The target was an RNase III domain-containing protein from Methanomicrobiales, or possibly one domain of it. The site was a largely helical surface on which nonpolar side chains lay among charged ones, and the binder was a 64-residue miniprotein with three helices. All structures and changes in binding described here came from computation, not experiment.

Target sequence: MRRWLDQLAAVADAIRVVRANVVPAIEADTGIPFSRPDLVILALFQPSTRNLFAEIGDHFRGTGACALSDADLERLAGLSDAAAALAWIGDAALKIGVLREIWNPDVRDAGLLTERRKRYESNANMARLCDRWHLYEHRIRLENDTAAGERDHLKGTLVESVYAILFLEGGLARVAEAVHLLRPQGIGE

Starting binder sequence: MSKEEEIMAKIIDKKPSKEELDKLSKEFDSEIEKELEDDPDIDFDEFVEKMYEKLLDKLLELMK

Backbone model:
């Protein structure tokens, strides 16, 4: 019980910091205020939070002793899964958005366009923007989260989620307005 | 409700597997390449609209 209260307080504090610092940093770069900044918070939930809410849910199931319903606790336990789905939406939206960025009517080779898209979409390139927005250090996680061996992939996933939110709020046009932020170093030499 | 709004409303409650997401990503990549190979003279705006609608339909199907 005491451990859960400490972990819940840490999660609440992490949410406050994301809202105060991370959301404005993204908005400053895109020039576009989020209509649903809570989706940025959702995107930062990591799998380690699943066990916290699942343990609380198991303990209080059917008792009525928790202020949160069984359904609410189940939704909270699933936030990191929703975050993964959001990242996939962003990955898909970027395939079209980057294509708009790199399209050249004189070059219609599908293989070449795919190679150019991959430079925008690479984990290493996305990690650069992730670092600029401070997404990785503001992941909403329990202290024992040890996914360091997949760091560039995780960083890319967080950036994809931001573009997913732009896509869901304003369609492909909103994504296209922000794709320039992903230009690989050395493009346009 | 637009397709984008419907997807946003469903994302919190729907939990597609990593395998489902990876499969759809690969299918979408293949569809981009196939469309460009099948019609190399396709107008860019027409191509983008076509692929955008395919993407929204795939996302809605995944979110069922």
């Amino acid at each position: 019980m005491r451990r859960w209260l400490d972990q819940l307080a840490a999660v609440a504090d992490a949410i406050r910091v994301v809202r105060a610092n991370v959301v404005p940093a993204i908005e400053a770069d895109t020039g576009i205020p989020f209509s649903r900044p809570d989706l940025v918070i959702l995107a930062l939930f990591q799998p380690s939070t699943r066990n916290l809410f699942a343990e609380i849910g198991d303990h209080f199931r059917g008792t009525g002793a928790c202020a949160l319903s069984d359904a609410d606790l189940e939704r909270l336990a699933g936030l990191s899964d929703a975050a993964a789905a959001l990242a996939w939406i962003g990955d898909a939206a970027l395939k079209i958005g980057v294509l708009r960025e790199i399209w050249n009517p004189d070059v219609r080779d599908a293989g070449l366009l795919t190679e150019r898209r991959k430079r925008y979409e690479s984990n290493a390139n996305m990690a650069r923007l992730c670092d600029r927005w401070h997404l990785y250090e503001h992941r909403i996680r329990l202290e024992n989260d040890t996914a360091a061996g997949e760091r560039d992939h995780l960083k890319g996933t967080l950036v994809e989620s931001v573009y997913a939110i732009l896509f869901l709020e304003g369609g492909l046009a909103r994504v296209a307005e922000a794709v320039h932020l992903l230009r690989p170093q050395g493009i346009g030499e | 409700m637009s397709k984008e709004e419907e997807i946003m409303a469903k994302i919190i409650d729907k939990k597609p597997s990593k395998e489902e997401l990876d499969k759809l990503s690969k299918e979408f990549d293949s569809e981009i390449e196939k469309e460009l190979e099948d019609d190399p003279d396709i107008d860019f705006d027409e191509f983008v609209e076509k692929m955008y609608e395919k993407l929204l339909d795939k996302l809605l199907e995944l979110m069922k």

In the starting model, the binder's first helix lay against target L39, A85 and L168. Its second ran past target W88, K95 and W103, and its third covered I96, L99 and F167. Each candidate was made from the best design so far, the baseline, and compared with it.

Under the swaps E4A and L21D, predicted affinity for the target went down. Binder E4 had only grazed target F167, L168 and G171, whereas L21, in the second helix, had packed against target A85 and W88 and made a backbone hydrogen bond to W88. The candidate had no reliable pose, so its new contacts were unknown. A carboxylate beside that nonpolar pair would plausibly be costly, though E4A could also have contributed.

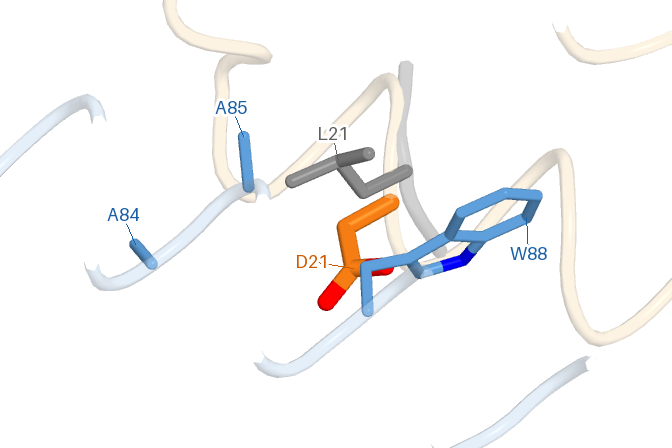
L21D near target A84, A85 and W88, overlaid on the earlier design's pose, with the old side chain gray, the new one orange and target residues blue. In every panel, a dashed line is a polar contact in that particular model; only those that persist from model to model count as bonds in the text.

Our model estimated that L21A with E33A left binding about the same, and the baseline stayed. Alanine at binder position 21 kept both the backbone hydrogen bond and the packing with target W88, although it and binder P16 lost touch with A85. E33A removed only a faint contact with target A110 and T114. Position 21 therefore seemed to tolerate a small nonpolar residue, since a backbone bond needs no long side chain.

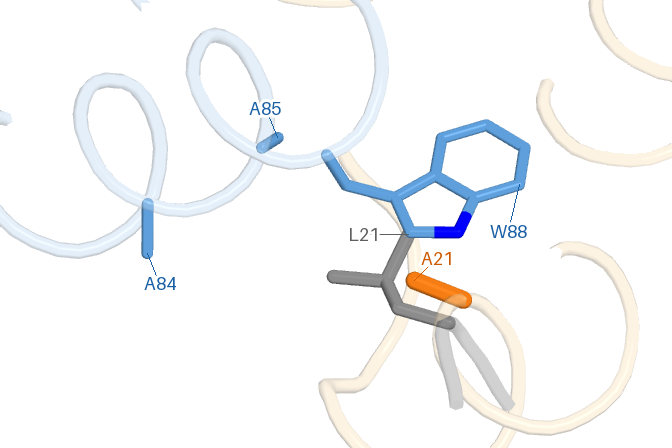
L21A beside target A84, A85 and W88.

Scoring of D13I, K15V and L21F placed the candidate below the baseline in predicted binding. Binder D13 had formed a salt bridge with target R75, and K15, in the first loop, had rested on target D81. No dependable pose emerged. Isoleucine cannot make a salt bridge, and phenylalanine might have crowded target W88, but the three effects could not be separated.

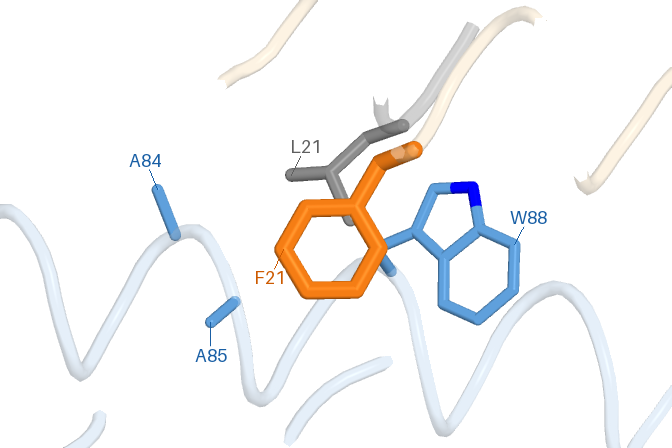
L21F with target A84, A85 and W88.

The single swap M51L, in the third helix, was predicted to make the binder bind far better, and it became the baseline. Both side chains packed against target I96. Elsewhere, binder E4 settled onto target F167 and L168, and binder D45 gained a salt bridge with target R100, while S25 lost a hydrogen bond to target D91. Leucine is less flexible than methionine and suits a helix well, so it may have seated this helix more firmly. The unchanged partner at position 51 did not itself explain so large a gain.

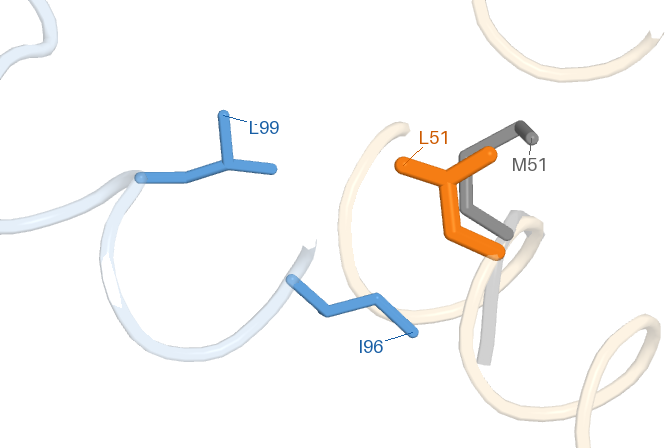
M51L next to target I96 and L99.

Under A9E, K15P and F44M, computed affinity rose, and all three swaps were carried forward. Binder A9 had lacked a steady contact, but glutamate formed a salt bridge with target R36. Proline at 15 exchanged lysine's contacts with target G78 and D81 for D81 and A82, and may have stiffened the loop. Methionine at 44 kept target L99 and W103 but let go of R100. Binder V48 also gained packing against target I96 and L172, while a few contacts elsewhere lapsed. The credit belonged to the group.

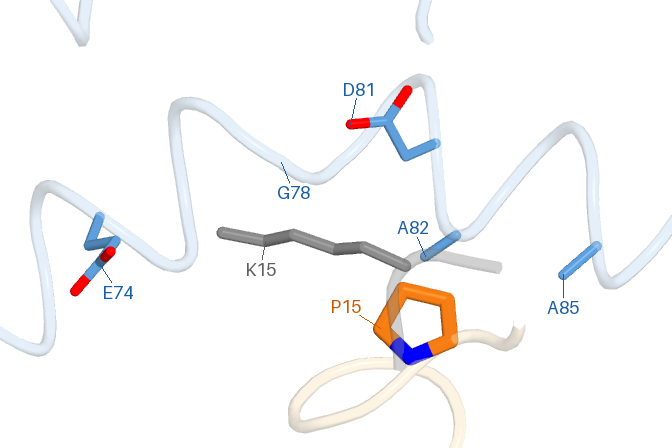
K15P among target E74, G78, D81, A82 and A85.

The model estimated that I7A, I11R and L51A greatly weakened binding. Binder I7 had packed against target L168, I11 against A85, and L51 against I96, and the candidate could not be placed with confidence. Two swaps shortened nonpolar contacts and the third put a long, charged side chain where a nonpolar one had fitted, so any of them could have done harm.

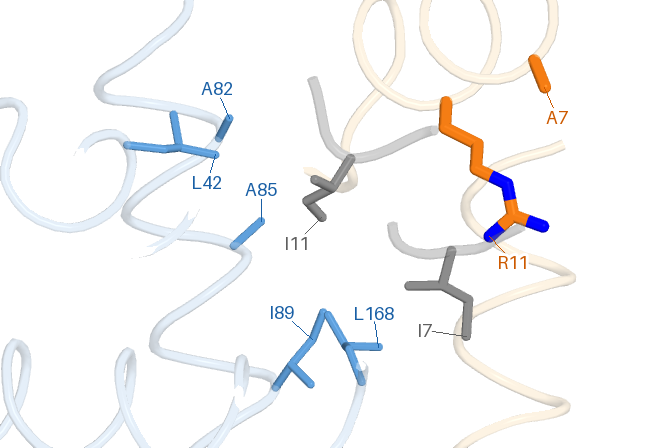
I11R and I7A overlaid on the earlier design's pose, with target L42, A82, A85, I89 and L168.

E4I with D13Q scored below the baseline for predicted binding. Isoleucine at binder position 4 touched target L168 just as glutamate had, so the greasier side chain found no new partner. Glutamine at 13 lost the salt bridge to target R75 and made no lasting contact in its place. The bridge from binder E9 to target R36 also disappeared. Losing two charge pairs was a likely reason for the decline.

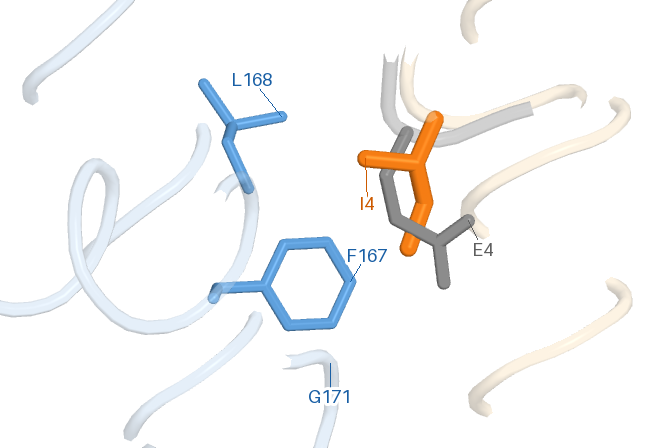
E4I near target F167, L168 and G171.

Together, P40Y and L51I were predicted to make the binder bind worse. In the second loop, tyrosine turned proline's glancing contact with target R108 into a backbone hydrogen bond. Isoleucine at 51 still met target I96, and binder I11 gained target A82 and I89, so the contacts did not account for the loss. Isoleucine branches close to the backbone and favors a helix less than leucine does, while removing proline can loosen a loop. Either might have mattered.

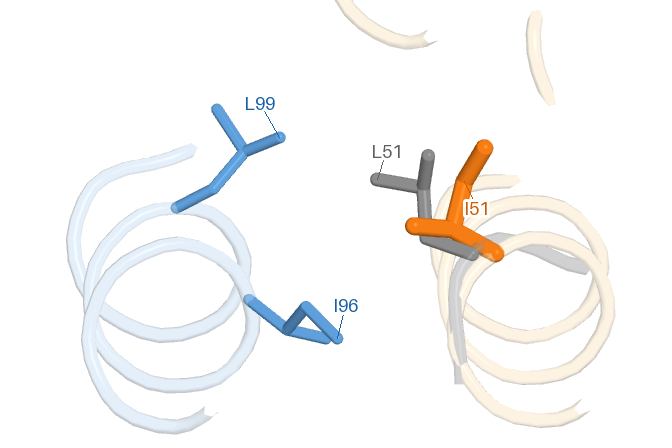
L51I beside target I96 and L99.

With P15F, F28E and D29F, predicted affinity fell sharply, and no convincing pose remained. Binder P15 had sat against target D81 and A82, F28 had covered A92 and I96, and D29 had paired with K95. The two swaps in the second helix reversed a sensible arrangement, putting a charge at the nonpolar patch and a ring by the lysine. That mismatch was a plausible cause, as was the added bulk in the loop.

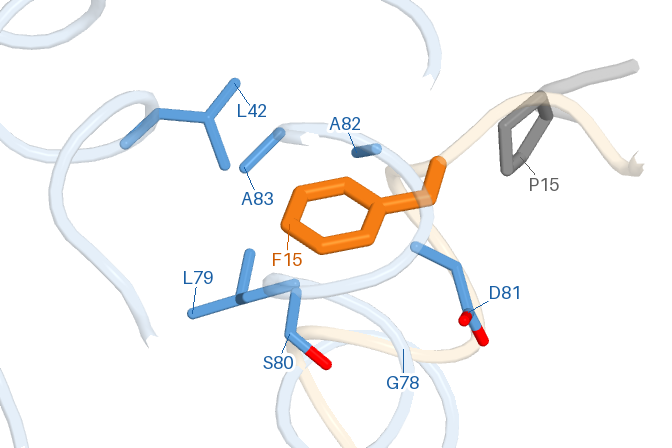
P15F overlaid on the earlier design's pose, with target L42 and G78 through A83.

Our model estimated that L36F, V48A and L51A diminished binding by a large margin. Phenylalanine at binder position 36 packed against target W103 and L113, where leucine had only brushed L99 and L113. However, alanine at 48 scarcely reached target I96, R100 and L172, all of which valine had packed against. Alanine at 51 still touched I96, with less surface to offer. Thinning this face of the third helix probably outweighed anything the new ring added.

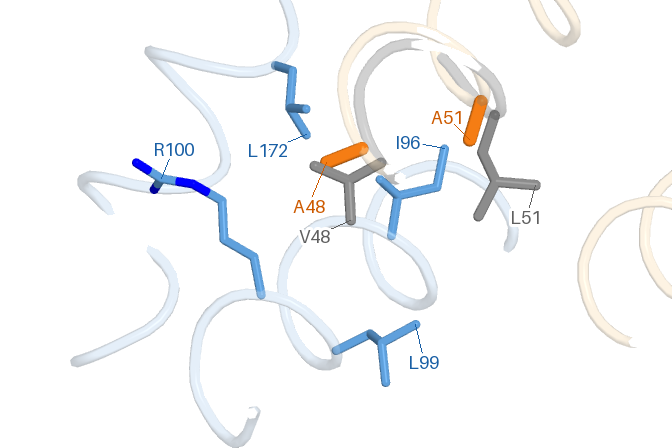
V48A and L51A facing target I96, L99, R100 and L172.

Scoring of E4K with Y52E put predicted binding above the baseline, and both swaps were kept. Lysine at binder position 4 held on to target L168 and added G171. Glutamate at 52 gave up tyrosine's contact with G171 but retained F167 and L172, so a ring was apparently unnecessary there. Both new side chains could lay their carbon stems on the target and leave their charges near water. Lying close to the same patch, their opposite charges may also have suited each other.

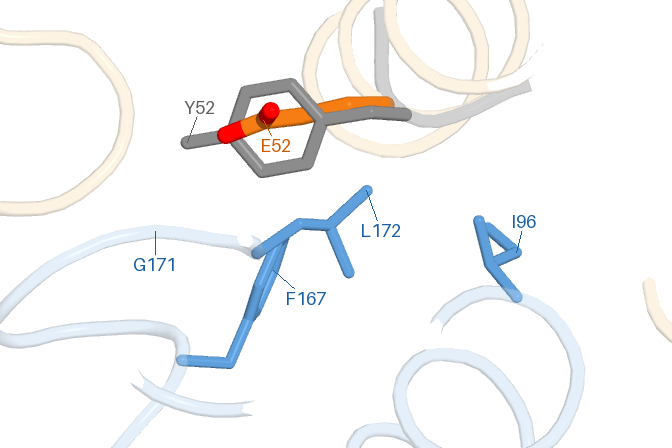
Y52E with target I96, F167, G171 and L172.

The swaps I7L, I42A and L59I gave a binder expected to bind far worse. Leucine at binder position 7 kept target L168 and added I89, and isoleucine at 59 still touched I89. The clearest loss was in the second loop, where I42 had packed against target W103 and alanine made no steady contact. Uncovering that tryptophan might explain the drop, but the two subtler changes of shape could also have disturbed the fit.

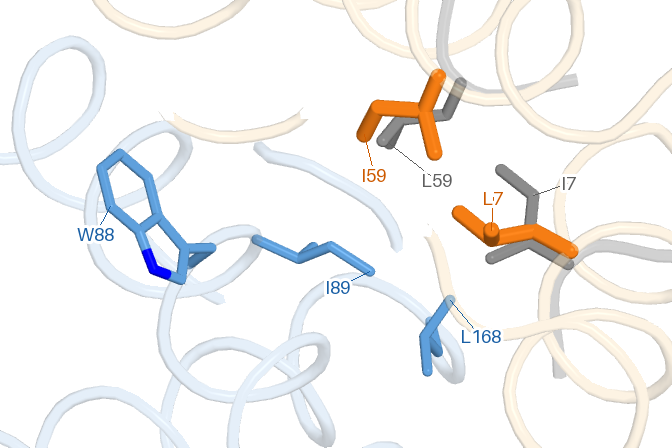
I7L and L59I near target W88, I89 and L168.

Under E9W and L51Y, predicted affinity went up, and this candidate became the baseline. Binder E9 had by then been only marginally in touch with target R36, and tryptophan found no stable partner. Instead, binder E5 formed a salt bridge with R36 and M8 packed against it, while I7 lost target L168. Tyrosine at 51 lay on target I96 as leucine had. Its ring may have covered that residue more broadly, though the gain could equally have come from the changed contacts of the first helix.

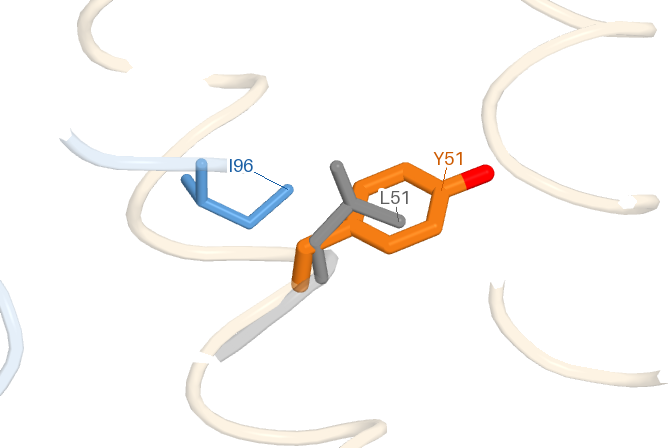
L51Y against target I96.

The model estimated that D22K with S25H made little difference to binding, so neither was kept. Lysine at binder position 22 packed against target W88, which aspartate had hardly reached. Histidine at 25 kept serine's contact with W88, added target D91, A92 and K95, and hydrogen-bonded to D91. Meanwhile, binder L24 and L55 lost their packing against W88, and L21 lost its backbone bond to it. The new contacts seemed to replace old ones without adding strength.

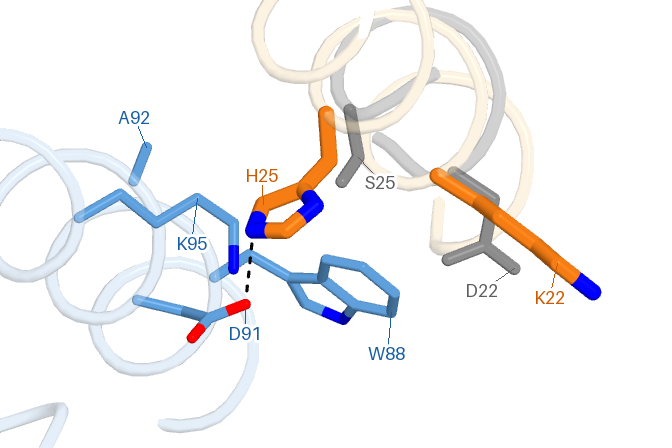
S25H and D22K with target W88, D91, A92 and K95.

F47Y with E52Q scored level with the baseline in predicted binding and was set aside. Binder F47 had packed against target I96 and L99, whereas tyrosine only skimmed I96. Glutamine at 52 lost target G171 but kept F167, L172 and a hydrogen bond to the L172 backbone that glutamate had also made in this baseline. That suggested position 52 did not depend on a negative charge.

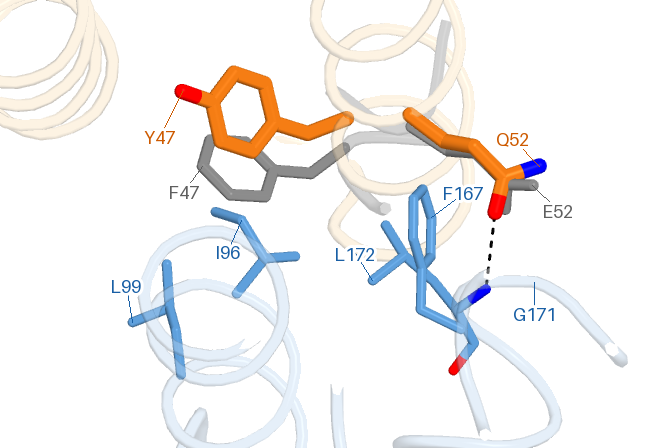
E52Q and F47Y near target I96, L99, F167, G171 and L172.

On its own, D22K was predicted to leave binding essentially unchanged, and the baseline stood. The lysine again packed against target W88, and the same contacts from binder L21, L24 and L55 disappeared. D22K was thus enough to produce that exchange, and the extra contacts of S25H had brought no evident benefit.

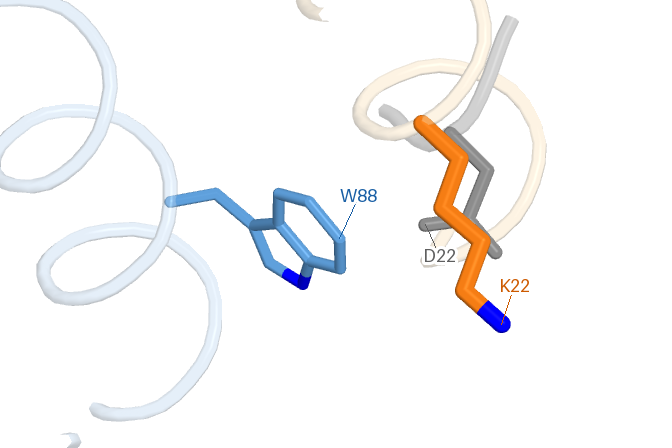
D22K beside target W88.

The best design was the one produced by E9W and L51Y, and it was predicted to bind far better than the start, with a confidently modelled interface. Relative to the starting binder, it carried E4K, A9W, K15P, F44M, M51Y and Y52E.

Final binder sequence: MSKKEEIMWKIIDKPPSKEELDKLSKEFDSEIEKELEDDPDIDMDEFVEKYEEKLLDKLLELMK

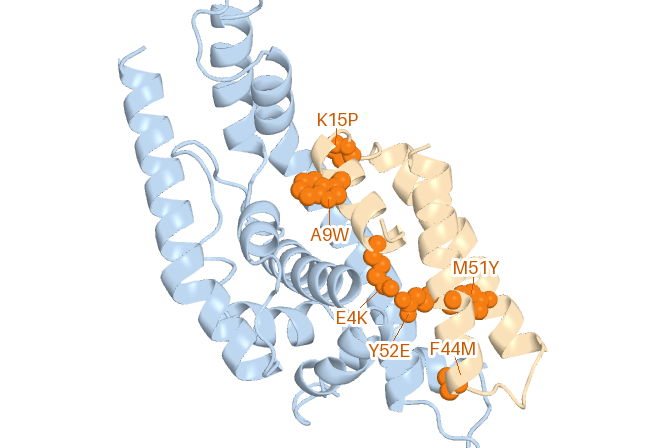
The final complex, with the target pale blue, the binder pale orange and the side chains that differ from the start as orange spheres.

Overall, the predictions favored a well-filled nonpolar surface around target I96, supplied by binder F28, I32, F47, V48 and position 51. Leucine at 51 gave the only gain traceable to one swap, and tyrosine served in the best design, while candidates with alanine or isoleucine there fared worse. Binder I11, L21, L24, L55 and L59 covered the patch formed by target A85, W88 and I89, with alanine tolerated at 21, and I42 and M44 covered target W103. Near target F167, L168 and L172, long polar side chains suited binder positions 4 and 52.

Around these patches, the predictions favored binder acids facing the target's basic residues: E5 with R36, D13 with R75, D29 with K95, D41 with R108 and D45 with R100. Although the evidence came from combined swaps, they argued against removing the acids at 13 and 29, putting charges at 11, 21 or 28, and cutting 7, 42, 48 or 51 down to alanine. Adding contacts around target W88 from binder positions 22 and 25 brought no predicted gain.